The target is the GST N-terminal domain of putative glutathione S-transferase C1183.02 from Schizosaccharomyces pombe: FLGTLYSFKTNTRTVCLLELAKLLDLQVDLVETYPHKFSADLAAKFPLQKLPVFIGADGFELSEVIAIVKYFYEKGKHND

The starting binder is an antibody Fv: VH: QVQLVQSGAEVKKPGASVKVSCKASGYTFTDYSIHWVRQAPGQGLEWMGRINPDSGKTKYAPRLQDRVTMTRDTSTSTVYMELSSLRSEDTAVYYCARISLVKGHYWGQGTTVTVSS VL: DVVMTQSPLSLPVTLGQPASISCKSSQSLALIDDLSLLNWFQQRPGQSPRRLIYWASFRDSGVPDRFSGSGSGTDFTLKISRVEAEDVGVYYCMQTLQSPRTFGQGTRLEIK

The predicted pose of the binder on its target:
Amino acid sequence: FLGTLYSFKTNTRTVCLLELAKLLDLQVDLVETYPHKFSADLAAKFPLQKLPVFIGADGFELSEVIAIVKYFYEKGKHND
Amino acid sequence: QVQLVQSGAEVKKPGASVKVSCKASGYTFTDYSIHWVRQAPGQGLEWMGRINPDSGKTKYAPRLQDRVTMTRDTSTSTVYMELSSLRSEDTAVYYCARISLVKGHYWGQGTTVTVSS
Amino acid sequence: DVVMTQSPLSLPVTLGQPASISCKSSQSLALIDDLSLLNWFQQRPGQSPRRLIYWASFRDSGVPDRFSGSGSGTDFTLKISRVEAEDVGVYYCMQTLQSPRTFGQGTRLEIK
Repeated sequence: FLGTLYSFKTNTRTVCLLELAKLLDLQVDLVETYPHKFSADLAAKFPLQKLPVFIGADGFELSEVIAIVKYFYEKGKHND
Repeated sequence: QVQLVQSGAEVKKPGASVKVSCKASGYTFTDYSIHWVRQAPGQGLEWMGRINPDSGKTKYAPRLQDRVTMTRDTSTSTVYMELSSLRSEDTAVYYCARISLVKGHYWGQGTTVTVSS
Repeated sequence: DVVMTQSPLSLPVTLGQPASISCKSSQSLALIDDLSLLNWFQQRPGQSPRRLIYWASFRDSGVPDRFSGSGSGTDFTLKISRVEAEDVGVYYCMQTLQSPRTFGQGTRLEIK
């Protein structure tokens, strides 16, 4: 289990990130979240409240799609 | 420091096979895929395939998939590329490469394979 | 297979002047938004290839800042702001979105 992606199912970036995780054999959960409707705990970690954001099972916090993509590639350990 | 050291030059006849080795050092061997790329004399680069050294899983270029086999030996941190049914157009320099976005990329020194009658 | 087309194929340049190399793909290389899976490699005479740029615009570690990449989708450019003698060699673009990974035919950079 790698971590949790906070976004919504119809978001184009989220669809691509979930497909990328699947291709890299990474287990990533999606928790439905909408722009500017973050819970208090999530908003404390990501004050801009923009999606997607990612929290790893080890507590690692990522925002920005490019950073999440780089992290997935590093953890996947193989290039498809 | 990361190194990929390849086996020496080979001269082969058409119809034979060649097996090139690529020994990795300076990093955790099973953490990164190894790619093979070849370059015919005076020509550009052609991707041949890659191997995940942890699982042994491979992906090959469709043009070569019937003739190429990539394997690894985790005990010696070595990847092998074998090309069968050699033809004159397989004359090339063969490179192994470790590619990572964050942790850099590294290429072997190349192995010249010459196929001639 | 995704076809990668480079131009020019031969590029003579005066030392200290800029150089620009084009790469066009037969299909979009966009993974997410404008993030494109396009790499640039340099091969100096007699040497193995070296990655310069990944994802169209990200400079690899140890690559001088006179090298820059731009573009997205199907059209990409590698620029050298001031050509140095050590820049002589062949430059290749390569896409990594689709299997098999494919290279452009190469651009030979020479000093006039």

The site comprises target helical residues from Arg13 to Leu20 and from Val65 to Asn79, followed by the loop residue Asp80. Binder residues are labelled VH or VL and numbered sequentially along each chain; unlabelled residues belong to the target. All structures and binding outcomes here come from computation, and none has been measured. Each step modifies the working design, the best so far.

## Step 1: VH S33Y + VL L31T

VH Ser33 grazes Lys77, His78 and Asn79, while VL Leu31 brushes Cys16 and Val69. The variant is inferior by the score. It has no reliable pose, so crowding by the tyrosine and loss of leucine's nonpolar surface remain conjectures.

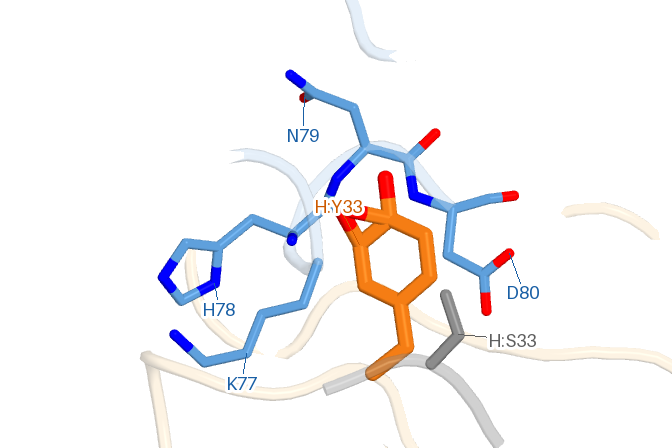
VH S33Y is shown with the old side chain gray, the new one orange, and target Lys77, His78, Asn79 and Asp80 blue. Only one of the repeated predictions is pictured each time, with dashes for its possible hydrogen bonds; the text goes by what most predictions agree on, which may be fewer bonds.

## Step 2: VH K103Y + VL W55V

VH Lys103 lightly touches Glu74, and VL Trp55 lies against Val69, Lys70 and Tyr73. By the score, this pair is inferior. The binder cannot be placed with confidence, perhaps because valine covers much less helix than tryptophan, although a charge near Glu74 also disappears.

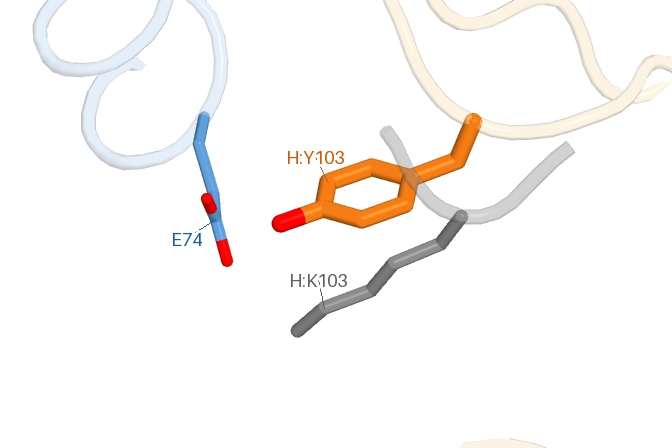
VH K103Y is overlaid on the earlier pose beside Glu74.

## Step 3: VH R50D + VH V102Y

VH Arg50 hydrogen-bonds to the Asn79 backbone, and VH Val102 just reaches Glu74. The result is inferior by the score, and its pose is uncertain. Aspartate cannot donate arginine's hydrogen bond, but the bulky tyrosine may also contribute.

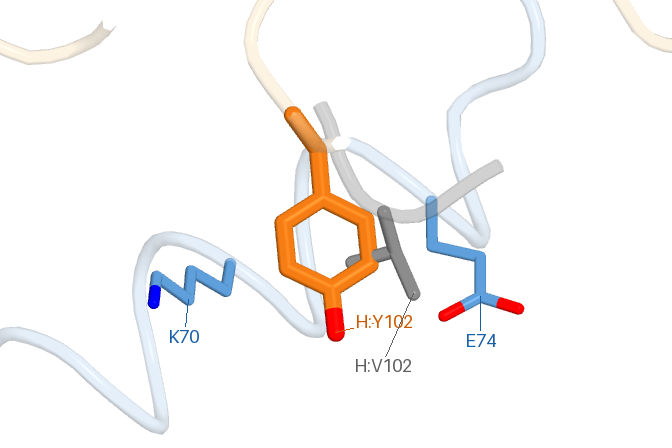
VH V102Y appears in the earlier pose with Lys70 and Glu74.

## Step 4: VH Y32G + VH L101I

VH Tyr32 skims Lys77, while VH Leu101 rests on Tyr73. These substitutions prove inferior by the score. No dependable pose emerges; glycine may loosen CDR-H1, or isoleucine's branching may fit the target ring poorly.

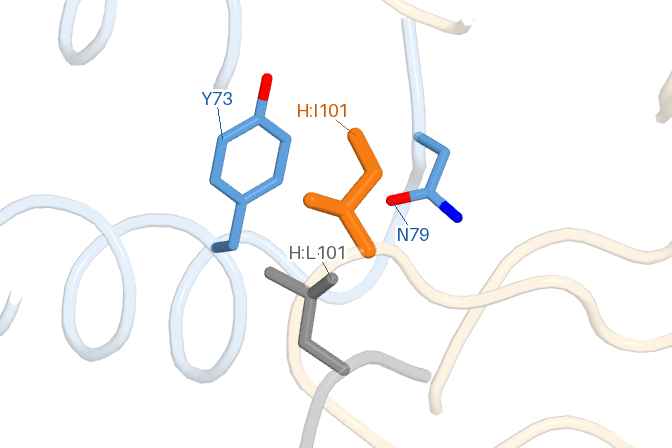
VH L101I is laid onto the earlier pose near Tyr73 and Asn79.

## Step 5: VH D31N + VL I32L

VH Asp31 packs against Lys77 and forms a salt bridge with it. VL Ile32 sits among Cys16, Leu17 and Val65. The combination is inferior by the score. With the pose unresolved, either the missing charge or the altered nonpolar shape could be responsible.

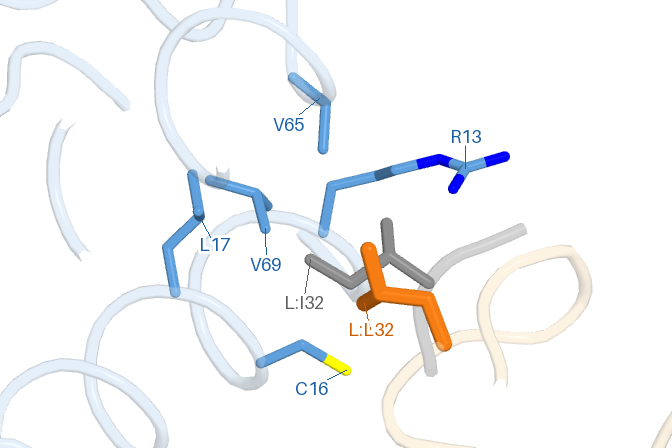
VL I32L is shown with Arg13, Cys16, Leu17, Val65 and Val69.

## Step 6: VH N52S + VL L35W

VH Asn52 leans on His78, and VL Leu35 covers Ile66 and Val69. The score marks the variant as inferior. Its placement is unreliable; serine may be too short, or tryptophan too large.

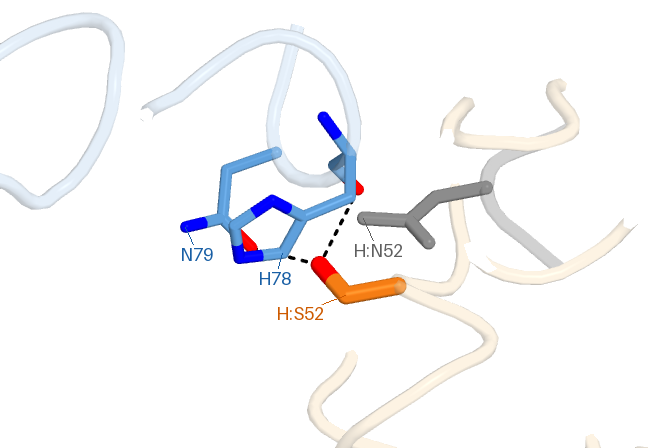
VH N52S is shown beside His78 and Asn79.

## Step 7: VH N52V + VL R101S

VH Asn52 contacts His78, while VL Arg101 only grazes Asp80. This pair is also inferior by the score, leaving the starting sequence as the working design. No pose is trustworthy, though removing an amide and a positive charge plausibly suits this polar stretch poorly.

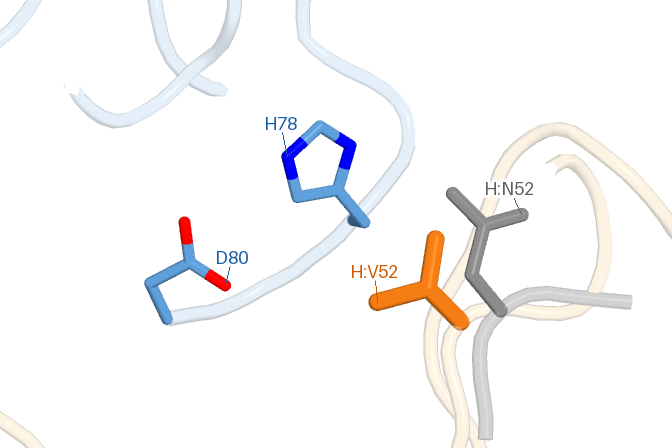
VH N52V is overlaid on the earlier pose with His78 and Asp80.

## Step 8: VH L101H

VH Leu101, in CDR-H3, packs against Tyr73. Histidine is superior by the score and enters the working design.

The new ring keeps the Tyr73 contact. The VH Thr30 backbone now hydrogen-bonds to Asn79, VH Ser33 bonds to that residue's backbone, and VH Tyr32 meets His78. Packing is lost between VH Asn52 and His78, VL Asp33 and Arg13, and VL Phe58 and Ile66. A flat, polar ring probably suits this spot better than an aliphatic chain.

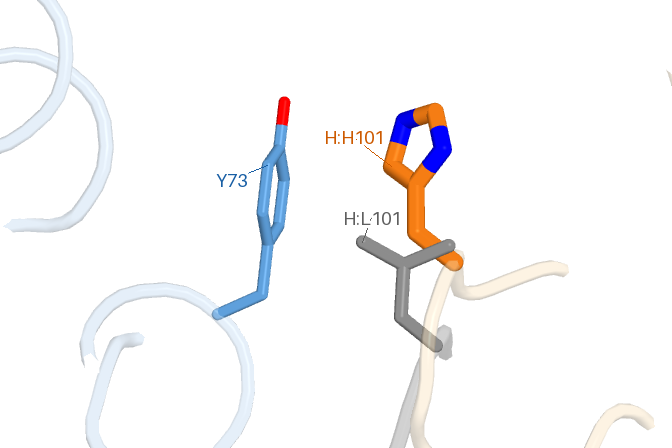
VH L101H is shown with Tyr73, the old binder laid onto the new pose.

## Step 9: VH D31S + VL F58Y

VH Asp31 now rests on Lys77 and makes backbone-to-backbone hydrogen bonds with His78 and Asn79. VL Phe58 brushes Lys70. By the score the pair is far superior, and both substitutions are carried forward.

The pose shifts. VH Ser31 retains the His78 bond, while VL Tyr58 only grazes Ile66. VH Tyr32 leaves His78 to pack against and hydrogen-bond with Lys77, and VH Ser33 pairs backbones with Lys77. The Asn79 bonds gained in step 8 disappear. A smaller, neutral residue may let CDR-H1 settle differently, but neither substitution is tested alone.

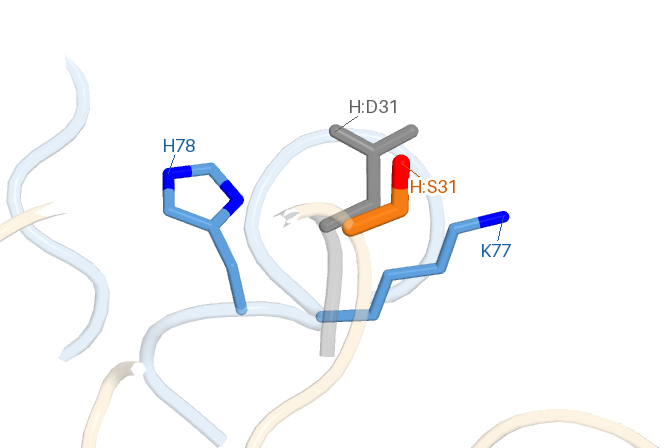
VH D31S is shown with Lys77 and His78, the old binder superposed on the new pose.

## Step 10: VL A30V

VL Ala30, in CDR-L1, has no consistent target contact. The variant is about level by the score and is not adopted. Valine makes no steady contact either, which probably explains the indifference.

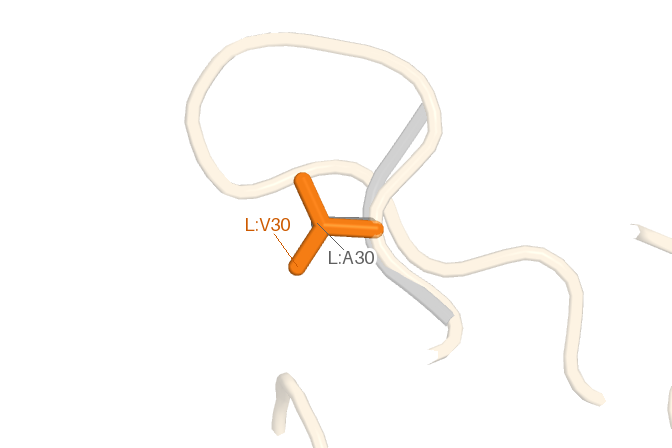
VL A30V is shown with no target residue near enough to draw.

## Step 11: VH K57G

VH Lys57, in CDR-H2, makes no lasting contact with the target. Glycine here is inferior by the score.

It gains no contact itself, yet VH Tyr32 and the VH Ser33 backbone switch from Lys77 to His78, and VH Thr30 regains its Asn79 bond. Local contacts do not explain this; added flexibility might disturb the neighbouring loop.

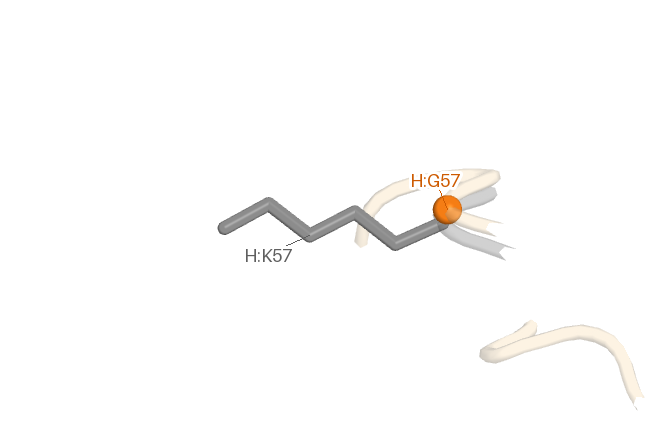
VH K57G is shown with the old binder on the new pose and no target residue in range.

## Step 12: VH H101L + VH H105N

In the working design, VH His101 packs against Tyr73 and Asp80, hydrogen-bonding to the latter through both backbone and side chain. VH His105 has no steady target partner. The variant is far inferior by the score and lacks a credible pose. Leucine cannot supply histidine's side-chain bond, and step 8 makes this reversal the likelier cause.

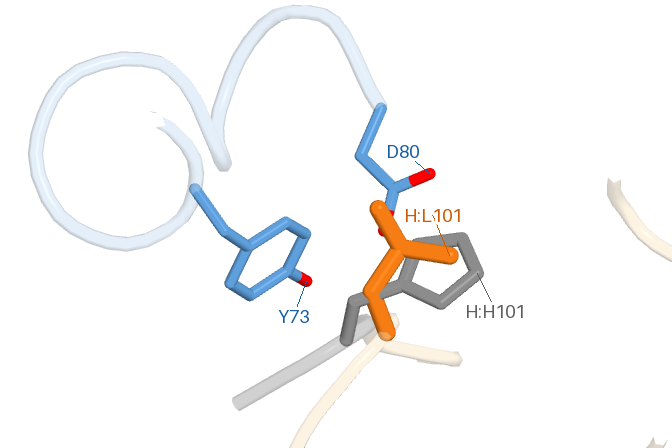
VH H101L is shown with Tyr73 and Asp80.

## Step 13: VH I99L + VH H105S

VH Ile99 just reaches Asp80, while VH His105 makes no regular contact. Together the substitutions are superior by the score, and both join the working design.

Neither new residue steadily touches the target. Between them, however, VH Ser100 now packs against Lys77 and hydrogen-bonds to its backbone, and VH Val102 moves from Tyr73 to Lys77. VL Trp55 loses Val69. The pair may reshape CDR-H3 from its ends, though their contributions cannot be separated.

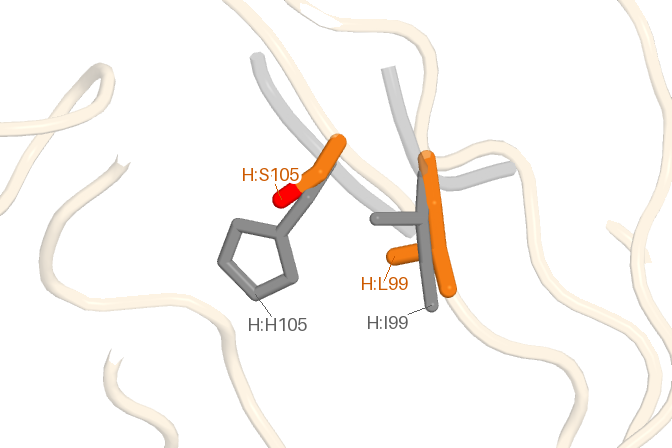
VH I99L + VH H105S is shown with no target residue close enough to include.

## Step 14: VL R101E

VL Arg101, in CDR-L3, now forms a salt bridge with Asp80. Reversing its charge gives a design far inferior by the score. No reliable pose remains, probably because attraction to Asp80 becomes repulsion.

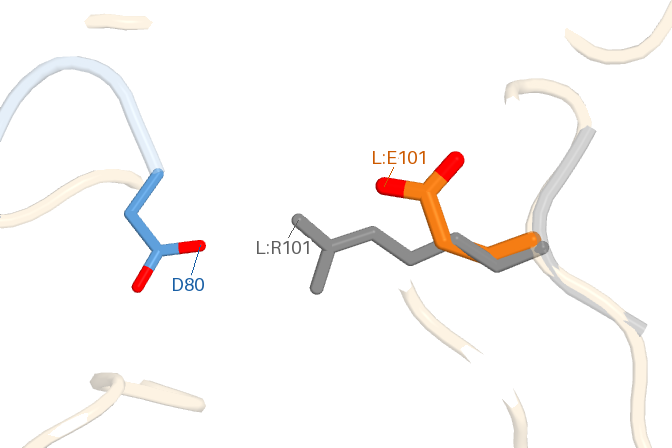
VL R101E is laid onto the earlier pose beside Asp80.

## Step 15: VH S31T + VH Y32D

VH Ser31 pairs backbones with His78, and VH Tyr32 both packs against and hydrogen-bonds to Lys77. By the score, the variant is far inferior.

VH Thr31 preserves the backbone bond, but VH Asp32 merely brushes His78 and Asn79. VH Ser33 trades its bonds with Lys77 and Asp80 for bonds with His78 and Asn79 and loses its His78 packing, while VH Asn52 gains packing against Asn79. Losing the ring alongside Lys77 seems the likelier cause, although it is not isolated.

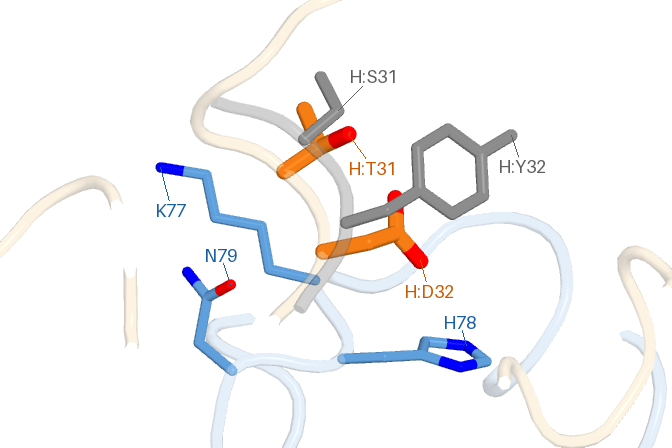
VH S31T + VH Y32D is shown with Lys77, His78 and Asn79, the old binder laid onto the new pose.

## The resulting design

The best design carries VH D31S + VH I99L + VH L101H + VH H105S + VL F58Y: VH: QVQLVQSGAEVKKPGASVKVSCKASGYTFTSYSIHWVRQAPGQGLEWMGRINPDSGKTKYAPRLQDRVTMTRDTSTSTVYMELSSLRSEDTAVYYCARLSHVKGSYWGQGTTVTVSS VL: DVVMTQSPLSLPVTLGQPASISCKSSQSLALIDDLSLLNWFQQRPGQSPRRLIYWASYRDSGVPDRFSGSGSGTDFTLKISRVEAEDVGVYYCMQTLQSPRTFGQGTRLEIK

It is far superior to the start by the score, and its interface is predicted with moderate confidence.

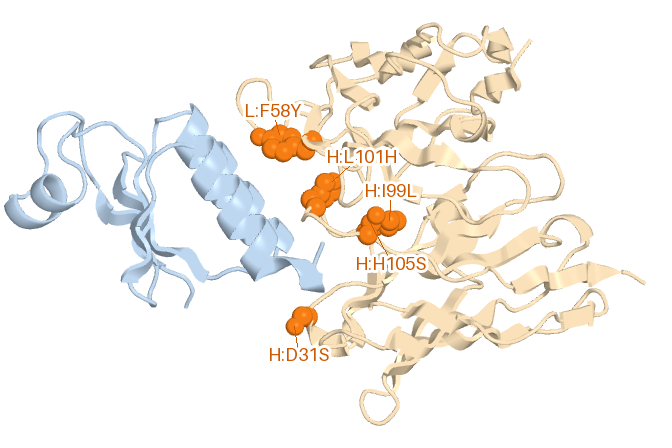
The final complex has the target pale blue, the binder pale orange, and side chains that differ from the start as orange spheres.

The predictions favor a largely nonpolar VL surface against the helices: VL Leu31 on Leu20 and Tyr73, VL Ile32 on Cys16, Leu17 and Val65, and VL Leu35 on Ile66 and Val69. The aromatic VL Trp55 and VL Tyr58 lie against Lys70, while acidic VL Asp33 pairs with Arg13. Support for these choices comes from modelled contacts and paired substitutions only.

From Lys77 to Asp80, the predictions favor hydrogen bonding, much of it to the target backbone, by VH Ser31, Tyr32, Ser33, His35, Arg50, Asn52 and Ser100. The clearest individual preferences are histidine at VH 101, between Tyr73 and Asp80, and arginine over glutamate at VL 101. For predicted binding, avoid an acid facing Asp80 and glycine at VH 57, and be wary of removing the rings at VH 32 and VL 55.